Recognition of a Bacteroidota response regulator by a helical minibinder

A phenylalanine on a β-strand marked this binding site, offering its aromatic ring between a helix rich in isoleucine and another rich in acidic residues. The target was a response regulator from Bacteroidota, possibly a single domain of it, and the binder was a 66-residue miniprotein that met it with two helices. All structures and effects on binding were computed, and none was measured in an experiment.

Target sequence: MYRNTTAAKTLNCITDIKLIMDKNRIVLLADDDEDDRFIFQEALADVDPSVVFFSSNNGCEALERLGTRGFSPDIIFMDINMPVMNGIECLKKIKESKNYNKIPVIMYSTSGNDDARQECINLGANGFIQKPFSMMKMRDEIKNAMDSLSE

Starting binder: DEDEREELEDMLRFLEEAQRQARKWLARMEKRGKGSSSRRYKSIKKMYQRLDQMIAKIEEALEEMQ

In silico complex, binder last:
């Protein structure tokens, strides 16, 4: 008789959910503006409707999520100007961490300031998006970032 | 066994939060009149339902561990 104990069923559930989650990209957005989060999620759904989306209000909240057991986003979009811990501080902590430094981080800012962009690159950011004026351009920028994960 | 329970509980918490964010977005679109018929609405609704299915599966597994 095959063994179908509670322990075996639990391992199967964990395995099944992990397989489902592996087929879906997990995206974390850190941005304190509810309207920006709404617009981002809308554009993301156009790019890849299968993405599992999480958001955080600031850098501290983002780091707390990353420290939570079992949470491993495939990519992080990080607004620079946030209260409590801004995006540059958060980027530095992520890239200094052995646990998180390989997760791609795309900085996401209203300012395209060269100094801020260069600082993010020096700290290990994997990209920098200036927040665009239109949904079409927003989708294009997100698509480019998401397509780079396939490589 | 206790590590497996903690892993399921961590997964549940993450999926429930993702579902809450999807629900907030869906509710906002529903208030925009015909927003609920949009392609974006349908896409996020589908993700919401998929999250709901995964959550139910985890809840069932946790109940069986009691």
């Amino acid at each position: 008789m095959y063994r179908n104990t509670t322990a075996a069923k639990t391992l199967n559930c964990i395995t099944d959910i992990k397989l489902i989650m592996d087929k879906n990209r997990i995206v974390l957005l850190a941005d304190d503006d509810e309207d920006d989060r709404f617009i981002f999620q809308e554009a993301l759904a156009d790019v890849d409707p299968s993405v599992v989306f999480f958001s955080s209000n600031n850098g501290c909240e983002a780091l707390e999520r990353l420290g939570t057991r079992g949470f491993s986003p495939d990519i992080i979009f990080m607004d620079i100007n946030m209260p409590v811990m801004n995006g540059i501080e958060c980027l530095k902590k992520i890239k200094e961490s052995k646990n998180y430094n390989k997760i791609p981080v795309i900085m996401y800012s209203t300012s395209g300031n060269d100094d801020a962009r260069q600082e993010c690159i020096n700290l290990g950011a994997n990209g920098f998006i200036q927040k665009p004026f239109s949904m079409m351009k927003m989708r294009d920028e997100i698509k480019n970032a998401m397509d780079s994960l396939s490589e | 066994d206790e590590d497996e329970r903690e892993e399921l509980e961590d997964m549940l918490r993450f999926l429930e939060e993702a579902q809450r964010q999807a629900r907030k977005w869906l509710a906002r679109m529903e208030k925009r009149g015909k927003g609920s018929s949009s392609r974006r609405y349908k896409s996020i609704k589908k993700m919401y339902q998929r999250l709901d299915q995964m959550i139910a599966k985890i809840e069932e597994a946790l109940e069986e561990m009691q």

Each trial mutated the baseline, the best design up to that point, and was compared with it. Mutated residues always belonged to the binder, and mutations were kept only where stated.

1. Aspartate in place of Lys57, on the second helix, ranked far lower than the baseline. The lysine had formed a salt bridge with target Asp16, and the variant could not be placed on the target with confidence. Setting one carboxylate against another probably turned an attraction into a repulsion.

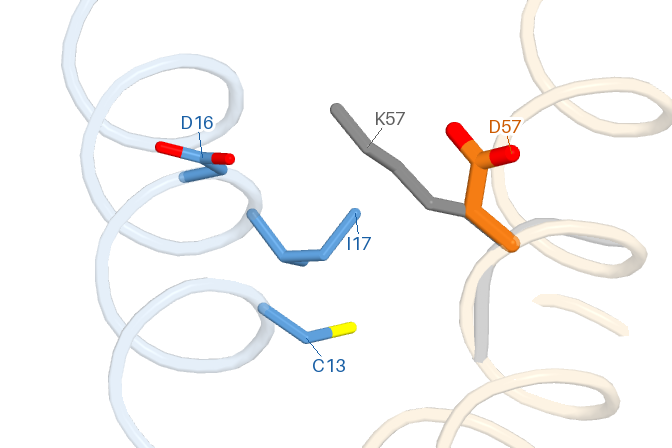
Aspartate in place of Lys57, laid onto the earlier pose near target Cys13, Asp16 and Ile17, with the old side chain gray, the new one orange and the target blue. Only one of the repeated predictions is pictured each time, with dashes for its possible hydrogen bonds; the text follows the consensus of the predictions, so the two can differ.

2. Threonine in place of Glu4 and arginine in place of Glu17, both on the first helix, were predicted to bind far worse. Glu4 had rested against target Thr10, Leu11 and Ile14, while Glu17 had paired with target Arg65. No reliable pose emerged. Repulsion between the arginines was a plausible cause, although the threonine may also have contributed.

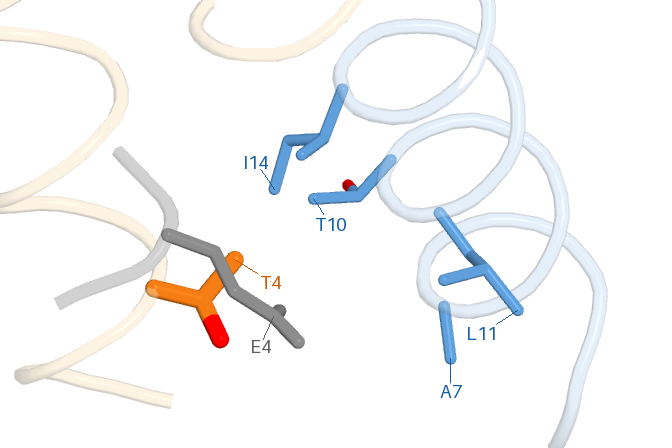
Threonine in place of Glu4, near target Ala7, Thr10, Leu11 and Ile14.

3. The calculation strongly disfavored methionine in place of Leu8, tyrosine in place of Glu17 and threonine in place of Arg32. Leu8 had packed against target Thr10 and Ile14, and Arg32, in the loop, had only grazed target Phe38. Tyrosine lacked the charge to pair with target Arg65, but the binding mode became uncertain and the three effects could not be separated.

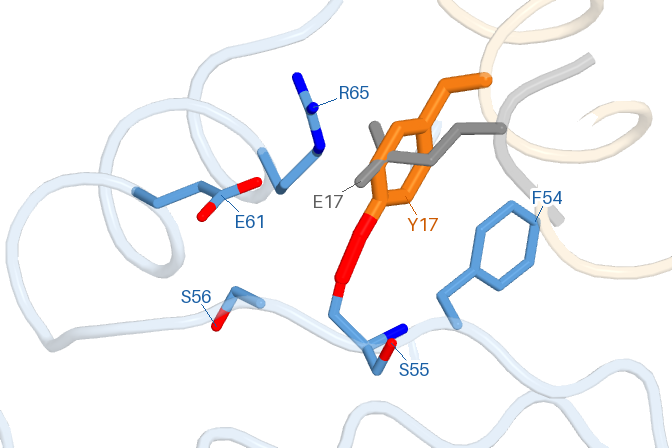
Tyrosine in place of Glu17, near target Phe54, Ser55, Glu61 and Arg65.

4. Asparagine in place of Phe14, isoleucine in place of Arg28 and glutamine in place of Arg50 ranked lower. Phe14 had lain against target Phe54, Thr68 and Phe71. Arg28 had bridged to target Asp35 and leaned on Phe38, whereas Arg50 had made only glancing contact. The variant had no dependable pose, perhaps because it put a polar amide in an aromatic patch, removed a salt bridge, or both.

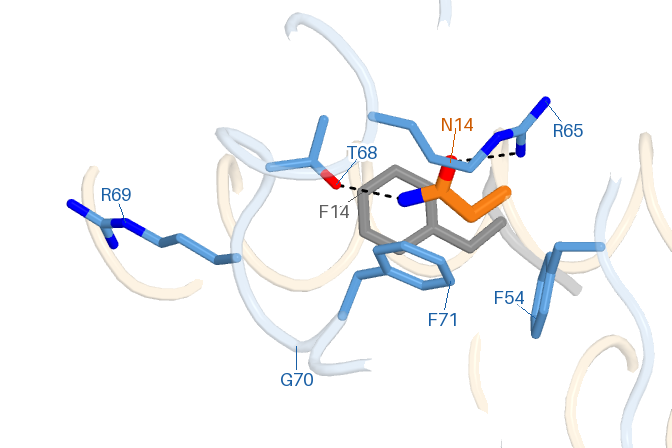
Asparagine in place of Phe14, near target Phe54, Arg65, Thr68 and Phe71.

5. Valine in place of Phe14 left the ranking essentially unchanged. The smaller side chain still reached target Phe54, Thr68 and Phe71, although binder Met47 slipped off target Ser50. An aromatic ring thus seemed dispensable here, provided a nonpolar group remained. The baseline kept its phenylalanine.

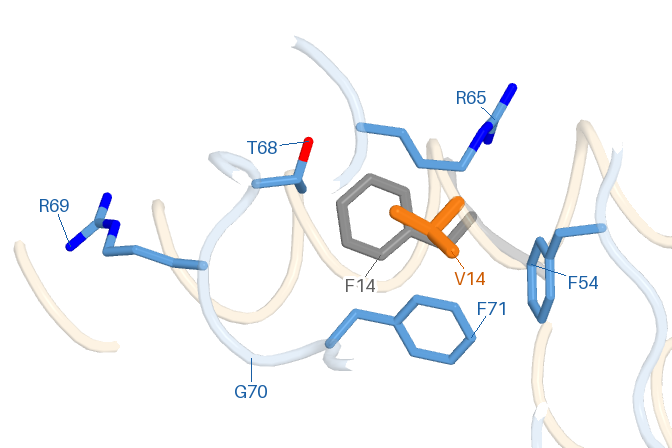
Valine in place of Phe14, near target Phe54, Thr68 and Phe71.

6. Phenylalanine in place of Glu64, near the end of the second helix, was computed to be unfavorable. The glutamate had merely brushed target Thr6 and Lys9, yet the variant's placement became uncertain. Such light contacts did not explain the result, though an acid may have suited the nearby lysine better than an exposed ring.

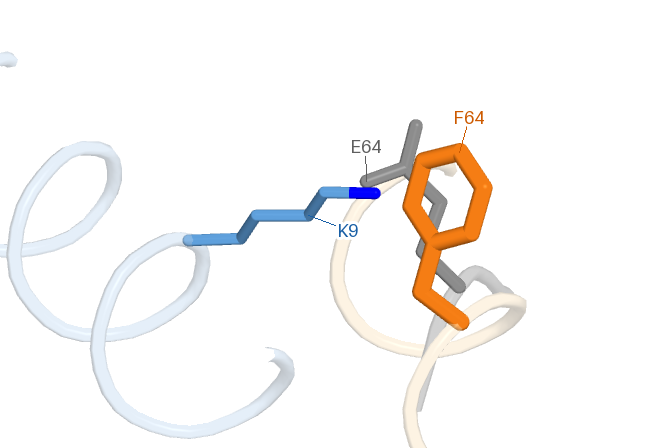
Phenylalanine in place of Glu64, near target Lys9.

7. With tyrosine in place of Glu17 and aspartate in place of Glu64, the design was predicted to bind far worse. No convincing complex was obtained. Aspartate preserved the charge at a peripheral position, so suspicion fell mainly on the bulky tyrosine, which replaced the partner of target Arg65. Neither mutation was tested alone.

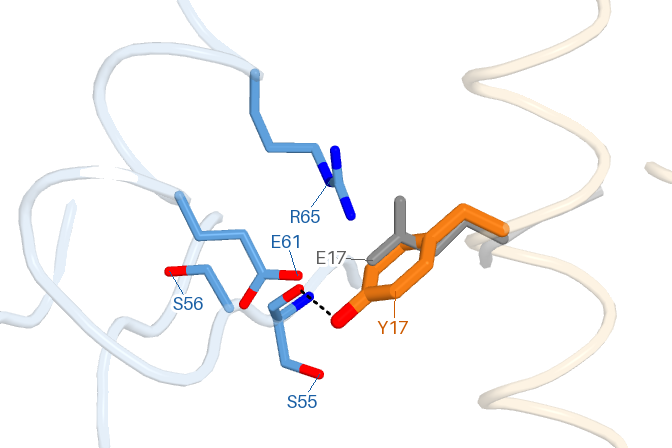
Tyrosine in place of Glu17, near target Ser55, Ser56, Glu61 and Arg65.

8. Tryptophan in place of Glu17, valine in place of Trp25 and lysine in place of Arg28 ranked far lower. Trp25 had packed against target Phe38, Gln41 and Glu42 and hydrogen-bonded to the Phe38 backbone. Valine could supply neither that broad surface nor the donor. The mutations also disturbed the partners of target Arg65 and Asp35, so the lack of a trustworthy pose had several possible causes.

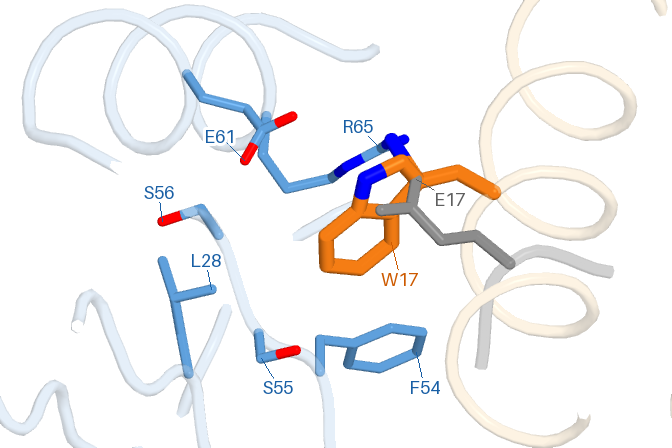
Tryptophan in place of Glu17, near target Leu28, Phe54, Glu61 and Arg65.

9. Arginine in place of Glu6 and glutamine in place of Glu17 ranked higher, and both entered the baseline. Gln17 held target Arg65 by a hydrogen bond instead of a salt bridge. Arg6 found no stable partner, and binder Glu7 left target Lys18 to take over the bridge that Glu6 had made to target Arg69. The source of the gain was unclear, but position 17 evidently could do without a charge when a slender hydrogen-bond acceptor remained.

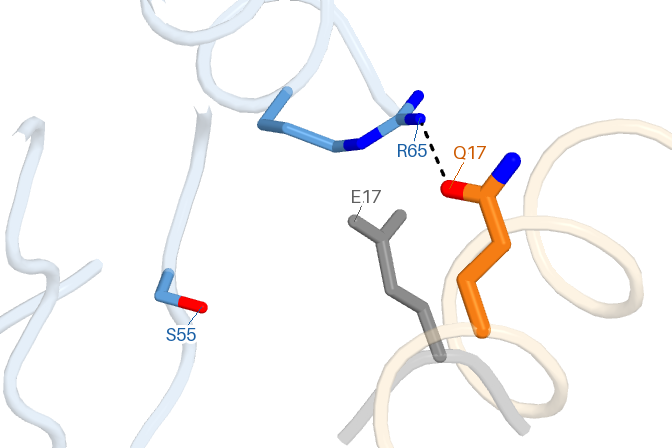
Glutamine in place of Glu17, near target Ser55 and Arg65.

10. Alanine in place of Leu51, on the second helix, was strongly disfavored by the calculation. The leucine had touched target Phe54, and without it no pose was well supported. Trimming it to a methyl group probably left a gap beside the ring, and may also have loosened the packing between the binder's helices.

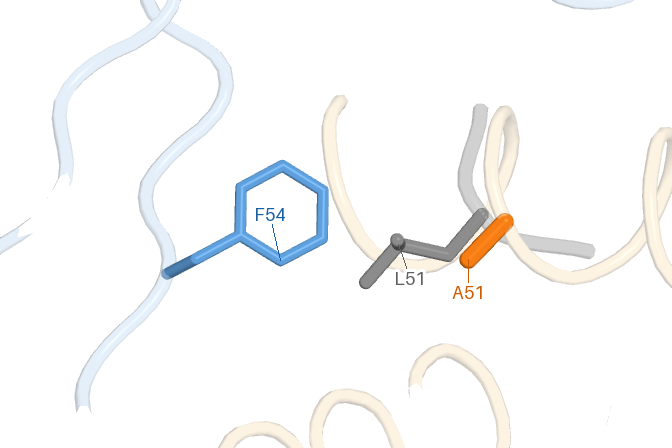
Alanine in place of Leu51, laid onto the earlier pose near target Phe54.

11. Glycine in place of Asp1 and aspartate in place of Glu4 were predicted to bind worse. Glycine gave up a faint contact with target Thr6. In this baseline Glu4 had touched target Thr6, Ala7 and Thr10 and bridged to Arg69, whereas the shorter Asp4 retained only Thr10. Lost reach may have mattered, although distant contacts also disappeared, including that of binder Arg32 with target Phe38.

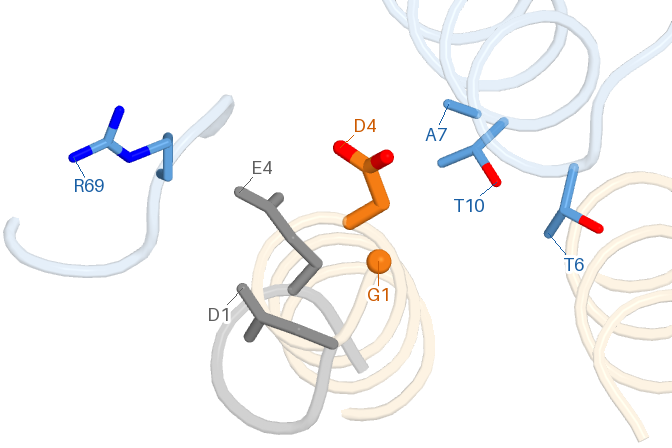
Aspartate in place of Glu4 and glycine in place of Asp1, near target Thr6, Ala7, Thr10 and Arg69.

12. Methionine in place of Arg50, on the second helix, was computed to be favorable and was carried forward. The arginine had hydrogen-bonded to target Asn24, while methionine settled against target Ile20 and Val52. A flexible, nonpolar chain apparently suited those aliphatic neighbors better. Binder Glu64 also gained a salt bridge with target Lys9.

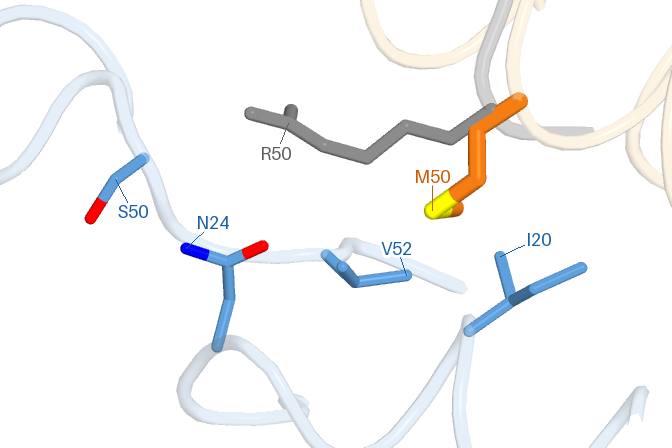
Methionine in place of Arg50, near target Ile20, Asn24, Ser50 and Val52.

13. The calculation favored glutamate in place of Gln21, arginine in place of Ile44 and arginine in place of Lys57, and all three joined the baseline. The pose shifted. Gln21 had by then been only loosely engaged, but Glu21 lay along target Phe53, Phe54 and Ser55 and hydrogen-bonded to the serine's side chain and backbone. Arg44 exchanged the isoleucine's contact with target Gln41 for packing on Ala45 and Val51 and a hydrogen bond to the Val51 backbone. Arg57 preserved the bridge to target Asp16. The new bonds to the target's main chain offered a likely explanation, though no mutation could be credited individually.

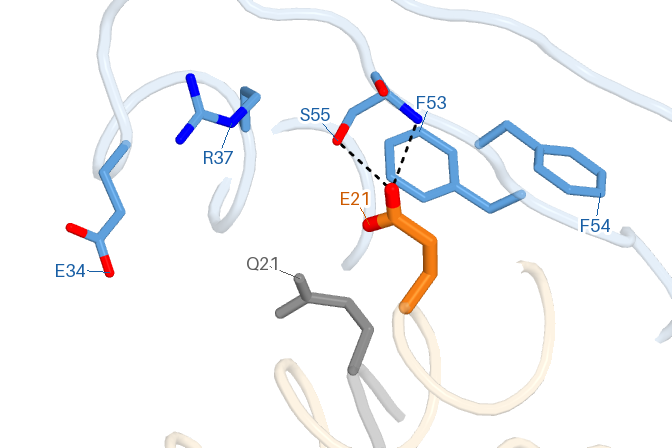
Glutamate in place of Gln21, near target Glu34, Arg37, Phe53, Phe54 and Ser55.

14. Methionine in place of Glu4, aspartate in place of Ser43 and phenylalanine in place of Met54 ranked about level with the baseline. Met4 still touched target Thr10 and Ile14, and Asp43 pressed more closely on target Pro49. The new phenylalanine covered target Ile17, Ile20 and Met21, just as methionine had. This patch seemed to accept either large nonpolar side chain.

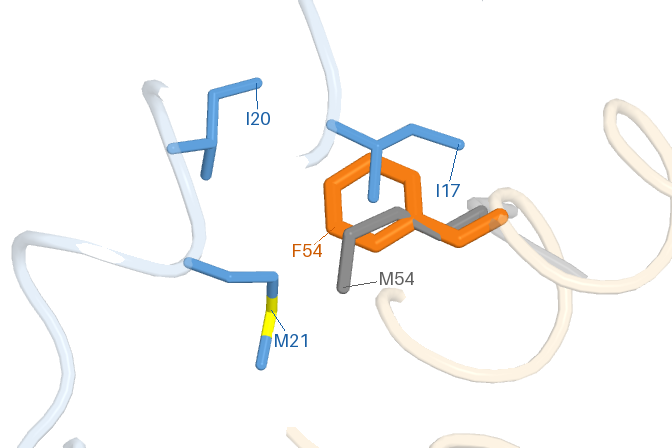
Phenylalanine in place of Met54, near target Ile17, Ile20 and Met21.

15. Isoleucine in place of Glu4, glutamate in place of Gln17 and methionine in place of Arg32 made little difference to predicted binding. Ile4 kept target Thr10 but lost Ile14. Glu17 restored the salt bridge with target Arg65, while Met32 stayed on target Phe38 but gave up a bridge to Glu42. These changes may have offset one another, or each may have mattered little.

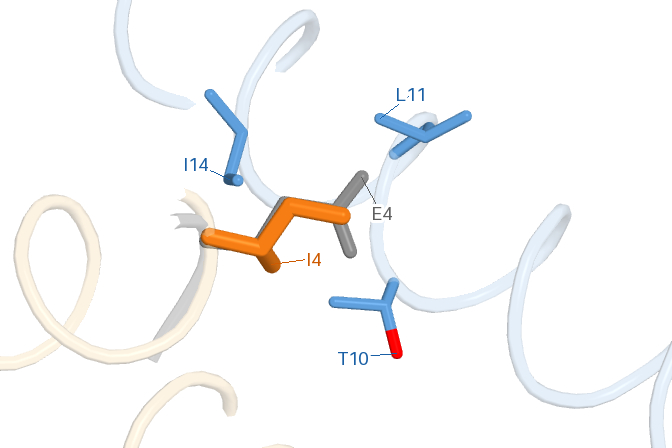
Isoleucine in place of Glu4, near target Thr10, Leu11 and Ile14.

16. Leucine in place of Met29, late in the first helix, ranked lower. Both side chains packed on target Phe38, but binder Trp25 lost its hydrogen bond to that residue's backbone. Binder Arg40 and Arg44 also lost packing on target Asp46 and Ala45, respectively. The branched leucine may have fitted less readily than the pliant methionine and unsettled its neighbors.

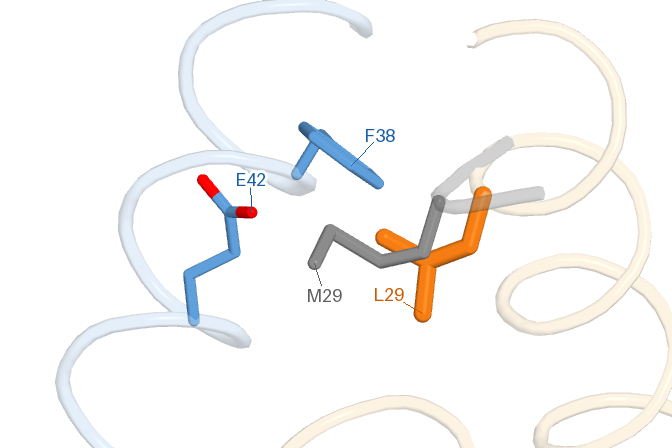
Leucine in place of Met29, near target Phe38 and Glu42.

17. Lysine in place of Glu21, glutamate in place of Ser43 and isoleucine in place of Ala61 were computed to be highly unfavorable. The binding mode was left unresolved. Ser43 and Ala61 had only skimmed target Pro49 and Cys13, respectively, whereas Glu21 had been hydrogen-bonded to target Ser55. Lysine cannot accept such bonds, making it a likely cause, though crowding by the other two was possible.

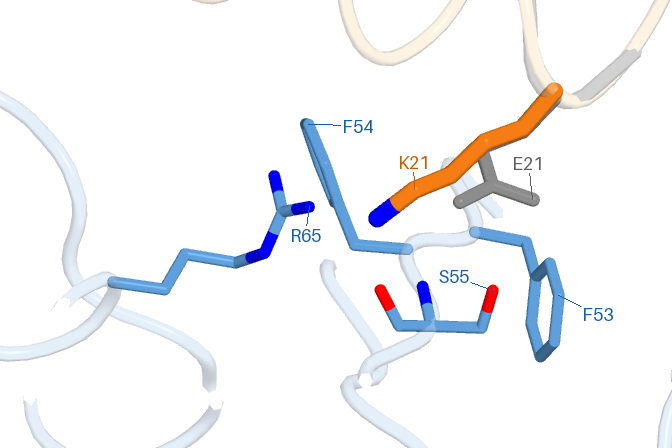
Lysine in place of Glu21, laid onto the earlier pose near target Phe53, Phe54, Ser55 and Arg65.

18. Aspartate in place of Glu21, serine in place of Ala22 and glutamate in place of Arg28 were predicted to bind worse. The pose moved, and Asp21 kept a hydrogen bond to target Ser55 but lost the backbone bond and the packing along the strand. Ser22, like alanine, scarcely met target Gln41. Glu28 remained on target Phe38 but could not pair with Asp35. Shorter reach at position 21 and reversed charge at 28 were both plausible causes.

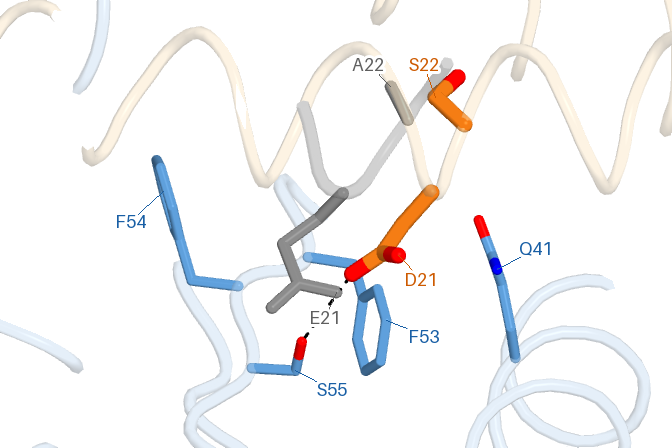
Aspartate in place of Glu21 and serine in place of Ala22, near target Gln41, Phe53, Phe54 and Ser55.

The best design was the baseline established in trial 13, which carried Arg6, Gln17, Glu21, Arg44, Met50 and Arg57. It ranked far higher than the starting binder, and its interface was predicted with confidence.

Final binder: DEDERRELEDMLRFLEQAQREARKWLARMEKRGKGSSSRRYKSRKKMYQMLDQMIARIEEALEEMQ

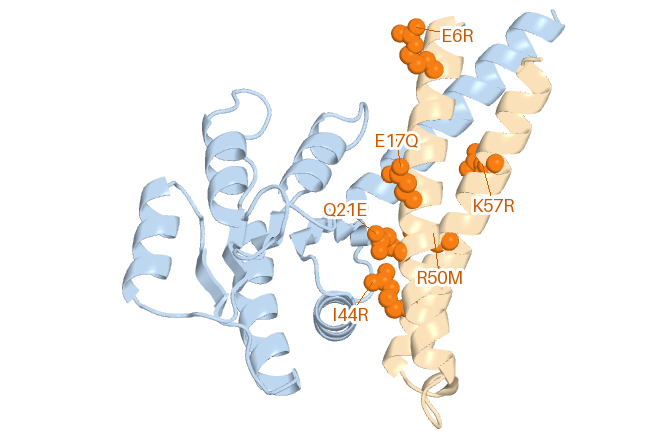
The final complex, with the target pale blue, the binder pale orange and the side chains that differ from the start shown as orange spheres.

The predictions favored a nonpolar center with well-matched polar groups around it. Near target Phe54, that meant phenylalanine or valine at binder position 14 and leucine rather than alanine at 51. The target's Ile17, Ile20 and Met21 patch took methionine or phenylalanine at 54. Methionine outranked arginine at 50, although it was not among the final model's main contacts. Around target Phe38, the preferred arrangement retained Trp25 and the unbranched Met29.

Among polar contacts, the clearest preference was for a positive charge at binder position 57, facing target Asp16. The best design also set Arg28 against target Asp35, Arg40 against target Glu42 and Asp46, and Arg44 against the backbone of target Val51. Glutamate at 21 reached the side chain and backbone of target Ser55, and either glutamine or glutamate at 17 served target Arg65.

The calculations argued against an acid at 57, alanine at 51, leucine at 29 and phenylalanine at 64. Less certainly, because the evidence came from combined mutations, they also disfavored aromatic residues or arginine at 17, lysine or aspartate at 21, asparagine at 14, valine at 25, an acid at 28 and short polar side chains at 4.